The target is dUTP diphosphatase from Bacteria candidate phyla: MHVRITRADPDMELPQYQTPGSVAFDLASAENLTIEPKQAAKISTGLIIATPPGYMLMISGRSSLYWKKGLIGTNGIGVIDQDFCGPEDILKLSLWNPGDTPVIITKGERLAQAFFLPVERAEWLEGPPEGQSRGGFGSTGI

The starting design is a minibinder of 74 residues: GHSDAEPQAAMDEMDEILDEMLEGVARGEATNDDIRALYQQLRQALAPFRGDPIVRAHYNEHASIFDTILASRQ

Here is the predicted structure of the unmutated complex.
Amino acid sequence: MHVRITRADPDMELPQYQTPGSVAFDLASAENLTIEPKQAAKISTGLIIATPPGYMLMISGRSSLYWKKGLIGTNGIGVIDQDFCGPEDILKLSLWNPGDTPVIITKGERLAQAFFLPVERAEWLEGPPEGQSRGGFGSTGI
Amino acid sequence: GHSDAEPQAAMDEMDEILDEMLEGVARGEATNDDIRALYQQLRQALAPFRGDPIVRAHYNEHASIFDTILASRQ
Repeated sequence: MHVRITRADPDMELPQYQTPGSVAFDLASAENLTIEPKQAAKISTGLIIATPPGYMLMISGRSSLYWKKGLIGTNGIGVIDQDFCGPEDILKLSLWNPGDTPVIITKGERLAQAFFLPVERAEWLEGPPEGQSRGGFGSTGI
Repeated sequence: GHSDAEPQAAMDEMDEILDEMLEGVARGEATNDDIRALYQQLRQALAPFRGDPIVRAHYNEHASIFDTILASRQ
């Protein structure tokens, strides 16, 4: 699979898979900044990634983000829309400092991982239900 | 089990479980039952730390990835 990537910050390295078997690649900070206690920040990766049709790009944090840096990802599952790849659509990491001391981030520090997954978009066919009720979802609950 | 599991060890285990799932999917070797079994292990890693917002946030991120992959495979 070929994916167009643009380094909006030319000082950044292209992401690499760590081993031939790796399914995720690292994302690094393009910024030097400090996240103050109890604050969140959006941090540029300096990258624009054109996710191909039929795929989504997901971003996930490693446990070491918390234990080594004291930061938590606040993006949820980090789904990146396929059309988020224009000249100003730089990927950003949303990170939170839940601690009581400032966290210093240095340009080039790897802070998250990302991976591509196959995905389908629905085409709706609106209409009344045609099947029998299964009741497998707690049947009478919500 | 993790009778004395520290929150860090639980989050490390969640990362290993996610990595195993993603690798199995990428190789075409994971069935949906394999993925569900790994998902159950993910829930078990959370269980001693349900009241820890850090561990729970890490779990929620990983669980959403499992949900997305299972939904895509029907």

The binder meets the target with its first and third helices. Helix 1 runs from target W67 and S63, past the positively charged target R62, to a nonpolar patch at target V23 and F115. Helix 3 begins beside target Y66 and P98, crosses the backbone at target G61, and continues over strands bearing target M56, M58 and L117. All structures here are generated by a model, and the effects on binding are predicted from them rather than measured.

Each mutant is made from the baseline, the best design so far, and compared with it. Target residues are always identified as such; all others belong to the binder.

The first mutant is L22R, in helix 1, where the leucine lies against target V23 and F115. Computed binding goes down sharply, and the model cannot place the binder with confidence. The likely reason is that arginine brings a long, charged side chain to a patch that offers little to compensate for the water it must shed.

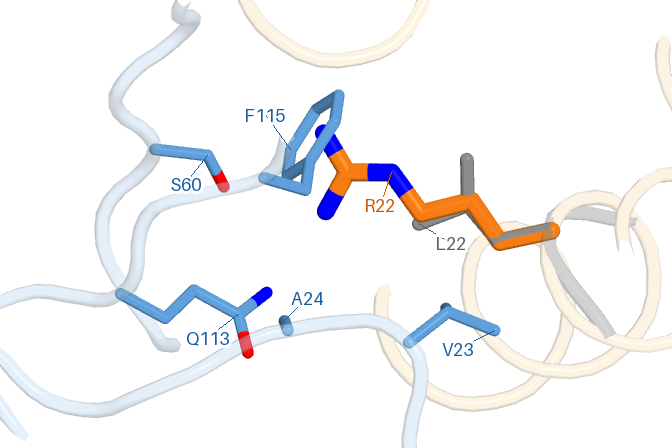
L22R is overlaid on the baseline pose near target V23 and F115, with the old side chain gray, the new one orange and target residues blue. Dashes in these pictures mark polar contacts in a single prediction; the text counts only contacts that most of the models share.

The next mutant combines M11V in helix 1 with E61G in helix 3. M11 rests on target S63 and W67, while E61 contacts target S60 and hydrogen-bonds to the backbone of target G61. The pair ranks far worse, with no reliable pose. Valine has less reach than methionine, and glycine both removes the carboxylate and tends to loosen a helix, so either replacement could be responsible.

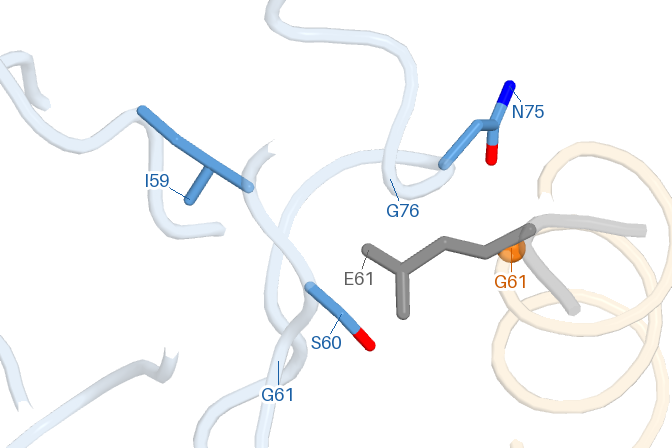
E61G is shown with target S60, G61 and N75.

Q8R and I65V are made together. Q8, in helix 1, touches target W67, and I65, in helix 3, covers target M58 and F115. The predicted effect is strongly negative, and the binder's position becomes uncertain. Valine may leave the nonpolar surface poorly covered, or arginine may sit badly beside the tryptophan; this mutant cannot separate the two.

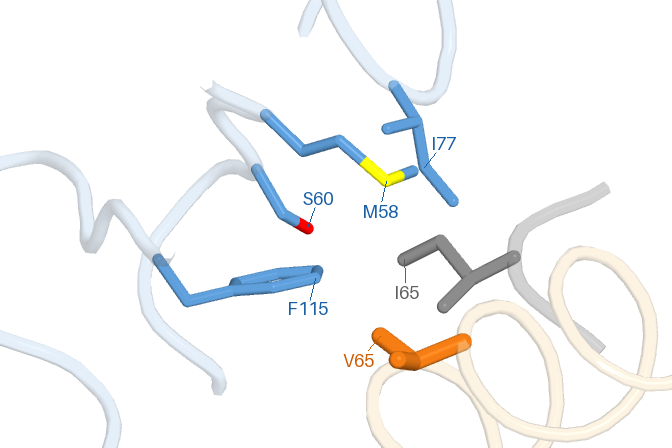
I65V is shown with target M58, I77 and F115.

L22K changes the leucine that faces target V23 and F115 to lysine. By the model, this mutant is much less likely to bind, and no dependable complex emerges. Lysine is slimmer than arginine yet fares similarly, which suggests that a long, positively charged side chain of either shape suits this patch poorly.

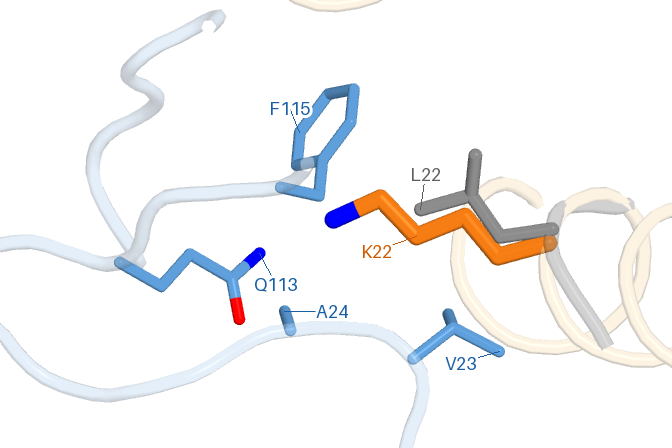
L22K is overlaid on the baseline pose beside target V23, Q113 and F115.

Another mutant pairs M11W with E61K, replacing the methionine on target S63 and W67 and the glutamate bonded to the backbone of target G61. Computed binding falls steeply, leaving no trustworthy contacts to inspect. Lysine cannot accept a hydrogen bond from a backbone amide as glutamate can, and tryptophan may crowd its neighbors, but their separate costs are unknown.

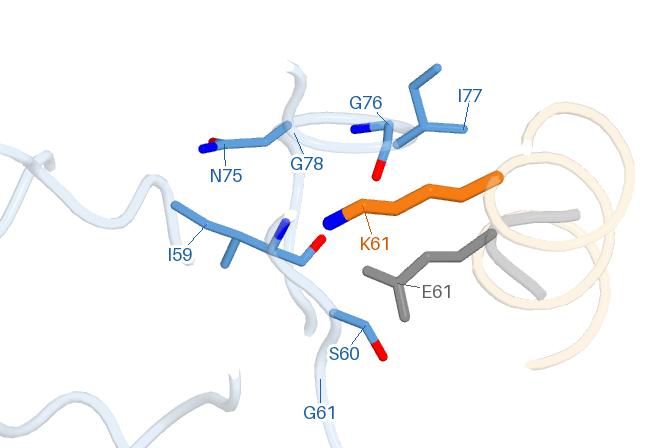
E61K is overlaid on the baseline pose near target S60, G61 and N75.

I54Y lies near the start of helix 3, where isoleucine nestles among target Y66, I72 and P98. The mutant ranks worse, and its placement is uncertain. Although an aromatic ring could in principle stack against tyrosine or proline, the space here may be too tight for one.

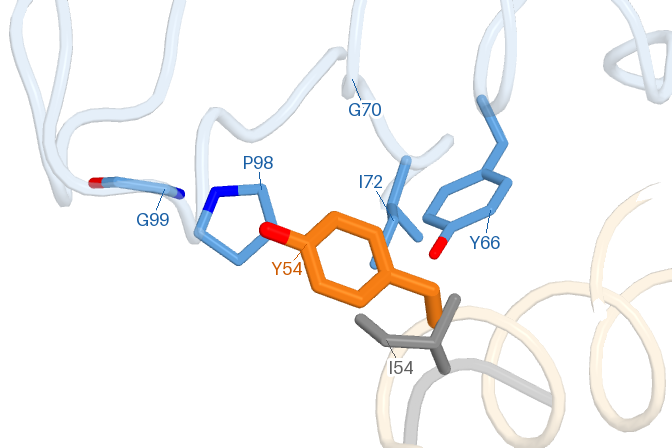
I54Y is shown among target Y66, I72 and P98.

M11Q changes only the methionine lying against target S63 and W67. The predicted effect is large and negative, and the model settles on no clear arrangement. Glutamine is about as long as methionine but ends in a polar amide, so the position probably needs nonpolar character beside the target's indole ring.

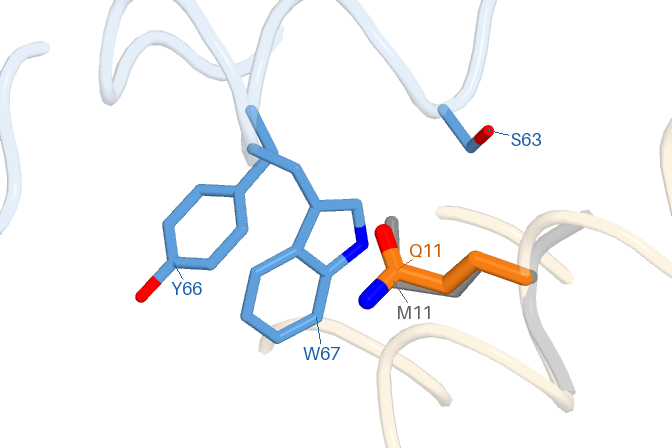
M11Q is overlaid on the baseline pose with target S63, Y66 and W67.

I54W puts tryptophan in place of the isoleucine that meets target Y66, I72 and P98. Computed binding goes far down, with no reliable pose. Taken with the tyrosine result, this suggests that large rings do not fit here, however much nonpolar surface they offer.

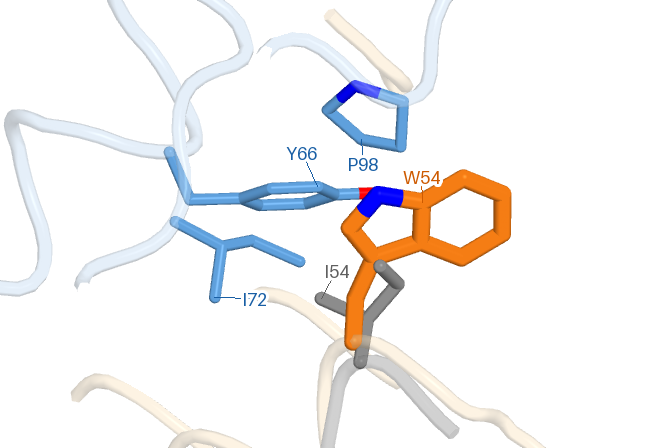
I54W is shown among target Y66, I72 and P98.

L18H alters a helix 1 leucine that only grazes target S60 and Q113. The mutant ranks far worse and cannot be positioned confidently. Such slight contacts do not explain the loss. One possibility is that L18 helps hold the binder's own helices together, a task for which the more polar histidine is less suited.

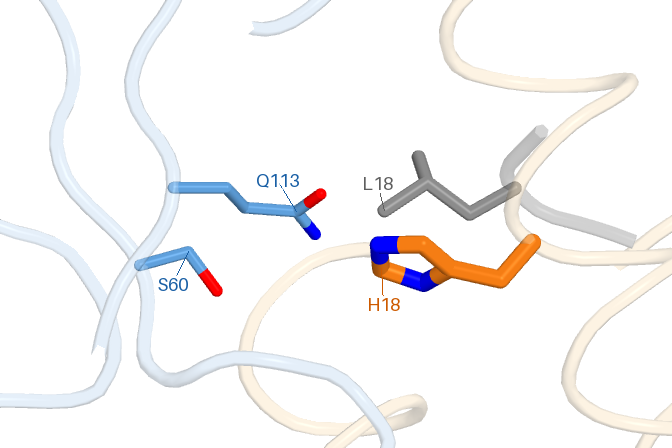
L18H is shown beside target S60 and Q113.

I54L exchanges the isoleucine at target Y66, I72 and P98 for its isomer. The model finds this mutant much less likely to bind and gives it no convincing placement. Size alone therefore cannot account for the behavior of position 54. Isoleucine branches at the beta carbon and leucine one carbon farther out, and that difference in shape probably matters.

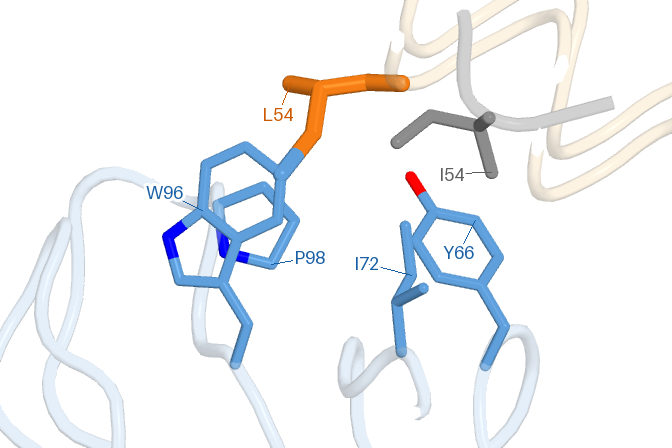
I54L is shown with target Y66, I72, W96 and P98.

With the starting design still the baseline, P7K replaces a proline that touches target W67 early in helix 1. Computed binding goes up sharply, and this mutant becomes the baseline. K7 keeps the tryptophan contact. Elsewhere, V25 reaches target P118, D15 trades its hydrogen bond to the side chain of target S63 for close packing, and H58 loses contact with that serine. Proline lacks the amide hydrogen used in helical hydrogen bonds, so lysine may let the helix seat better, while its long side chain can lie along the indole ring.

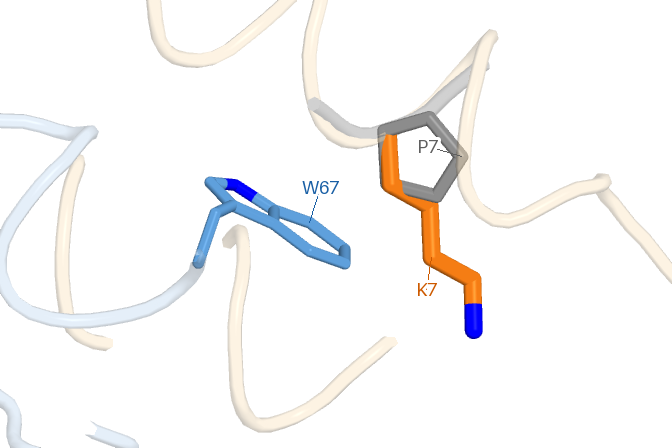
P7K is shown beside target W67.

Q8F and V25L are then introduced toward opposite ends of helix 1, where Q8 meets target W67 and V25 meets target P118. The predicted effect is strongly negative. F8 contacts both target Y66 and W67, but D4, K7 and M11 all lose that tryptophan, and L25 merely brushes target L117. Contacts gained by D15 and H58 with target S63, and by I54 with target I72, do not compensate. The phenyl ring may displace its neighbors, although V25L could share the blame.

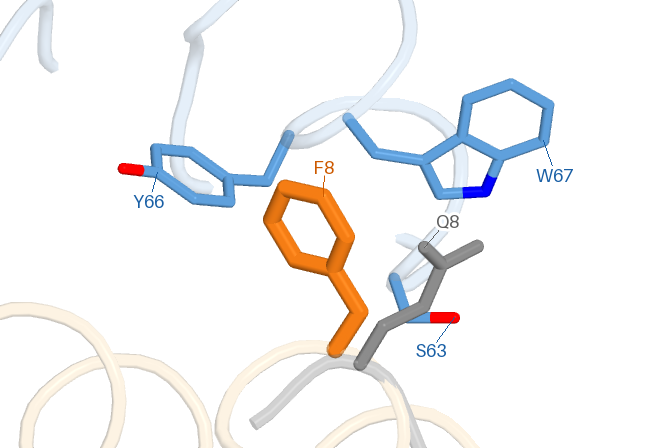
Q8F is shown with target S63, Y66 and W67.

P53E and I69V both fall in helix 3. P53 has no consistent contact with the target, whereas I69 leans on target L117. This mutant ranks better, and both replacements join P7K in the baseline. E53 now lies against target W96, while V69 only skims target M56 and L117. The new contact or the removal of proline may help, but neither replacement is tested alone, so the gain belongs to the pair.

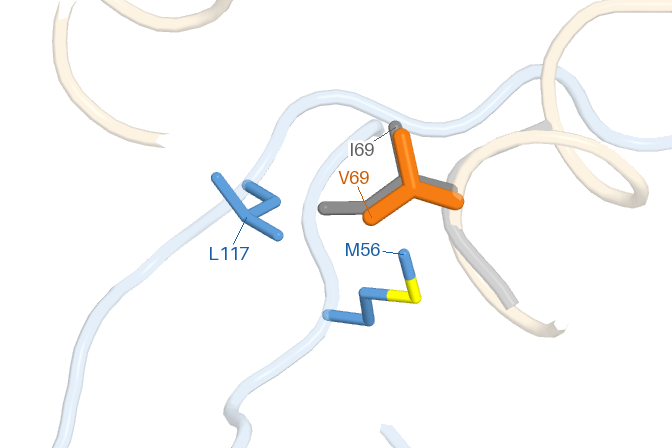
I69V is shown with target M56 and L117.

D15Y replaces an aspartate in the middle of helix 1 that sits against target R62 and S63, forming a salt bridge with the arginine and a hydrogen bond to the serine's backbone. Computed binding drops a long way, and no reliable complex is found. A short carboxylate can serve both partners at once, which a bulky, neutral tyrosine presumably cannot.

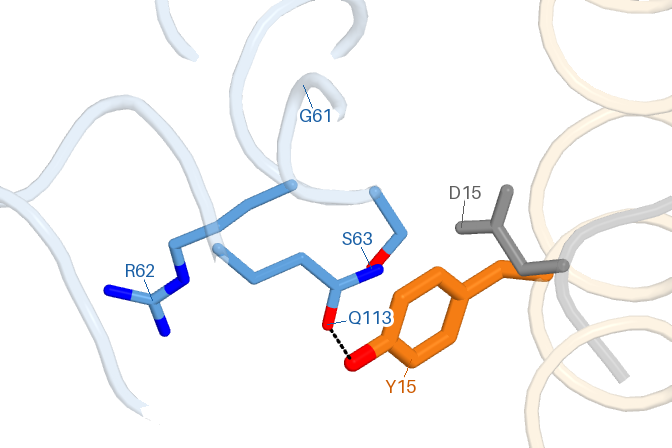
D15Y is shown with target G61, R62 and S63.

I54V shortens the isoleucine, which in the current baseline touches target Y66 and P98. The ranking is essentially unchanged, so I54 stays. V54 reaches both of those residues as well as target I72. Valine shares isoleucine's beta branch, which leucine, tyrosine and tryptophan lack, supporting the inference that this site prefers a compact, beta-branched shape.

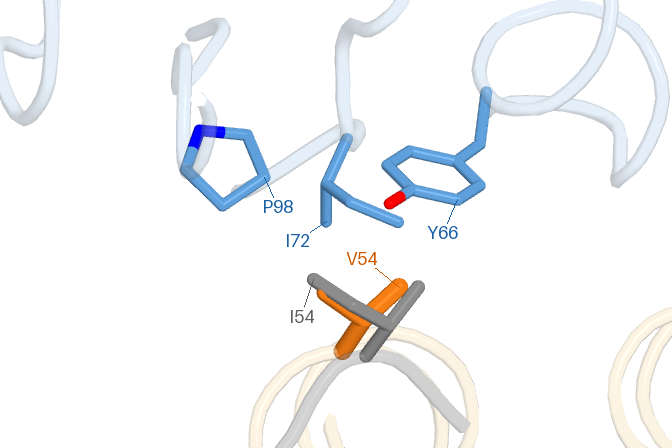
I54V is shown among target Y66, I72 and P98.

M11W is now made alone, at a methionine that contacts target S63, Y66 and W67. By the model, the mutant is far less likely to bind, and its pose is unresolved. Tryptophan is thus unfavorable here even without E61K. Together with M11Q, this points to a need for a side chain that is both nonpolar and slender enough to fit beside the target's rings.

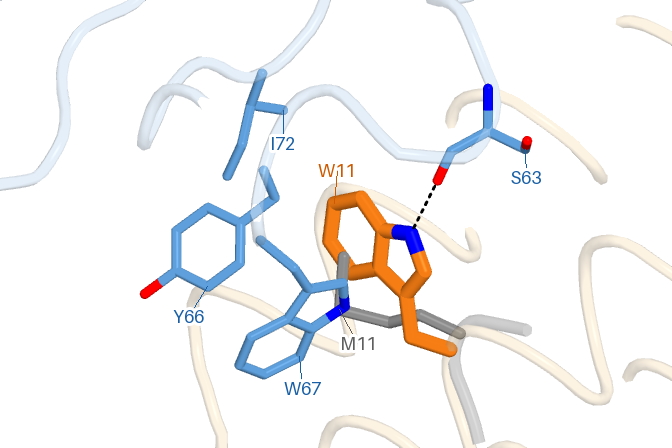
M11W is shown with target S63, Y66 and W67.

H58S replaces a helix 3 histidine that lies against target R62. The result is a large fall in computed binding. S58 makes no lasting contact with the target, and although D15 regains its hydrogen bond to the side chain of target S63, E61 loses those it makes in the baseline to the backbone of target T74 and N75. The histidine ring may both cover the arginine and help position E61, one helical turn away.

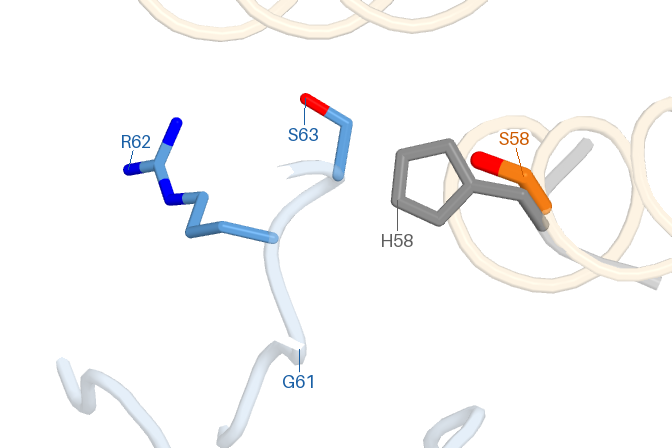
H58S is shown with target G61, R62 and S63.

L22V trims the leucine that now contacts target V23, F115 and L117. The predicted effect is positive, and the replacement is kept. V22 retains target V23 and F115 while giving up target L117, and I65 gains a contact with target S60. Unlike arginine and lysine, valine keeps the patch nonpolar, and its smaller size may allow helix 3 to settle closer.

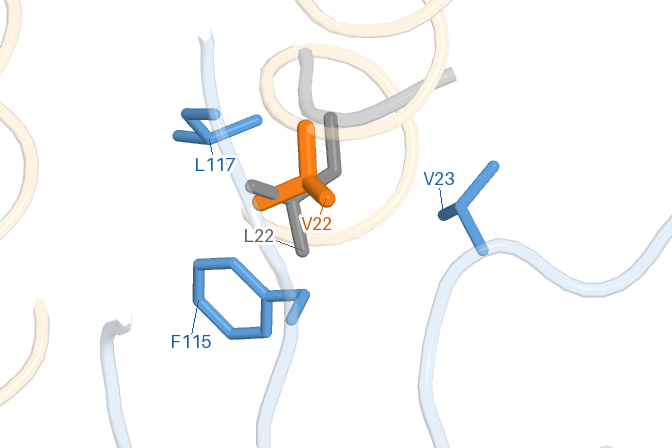
L22V is shown with target V23, F115 and L117.

The best design overall carries P7K, L22V, P53E and I69V, and it ranks far better than the start, with a confidently predicted interface. Its sequence is: GHSDAEKQAAMDEMDEILDEMVEGVARGEATNDDIRALYQQLRQALAPFRGDEIVRAHYNEHASIFDTVLASRQ

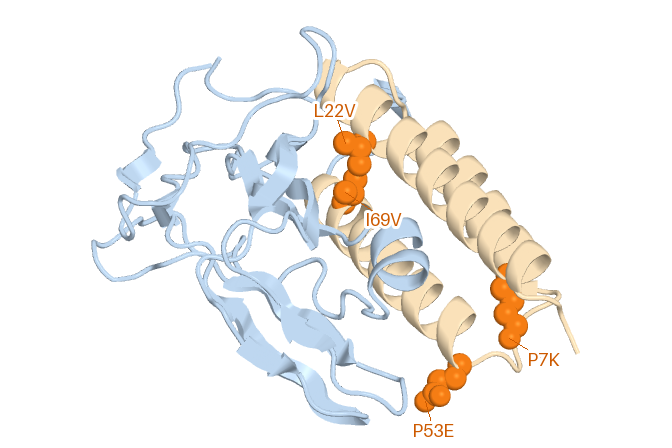
The final complex is shown with the target pale blue, the binder pale orange and the side chains that differ from the start as orange spheres.

Along helix 1, the predictions favor a group of side chains around target W67: D4, K7, Q8 and M11. Lysine is much preferred to proline at 7, and flexible, nonpolar methionine to glutamine or tryptophan at 11. Target R62 is met by the carboxylates of D15 and D19, though only D15 is tested. At 22, a small nonpolar side chain suits target V23 and F115, with valine ahead of leucine.

Along helix 3, the predictions favor isoleucine or valine at 54 and histidine over serine at 58. The best design also has E61 bonded to the target backbone, I65 over target M58 and F115, and E53 against target W96, although the evidence for these comes only from paired replacements. The changes to avoid, by the model, are positive charge at 22, leucine or aromatic rings at 54, tyrosine at 15 and histidine at 18. In general, computed binding to this target benefits from side chains matched to the local shape and charge, and it goes down in every mutant that introduces a large aromatic ring.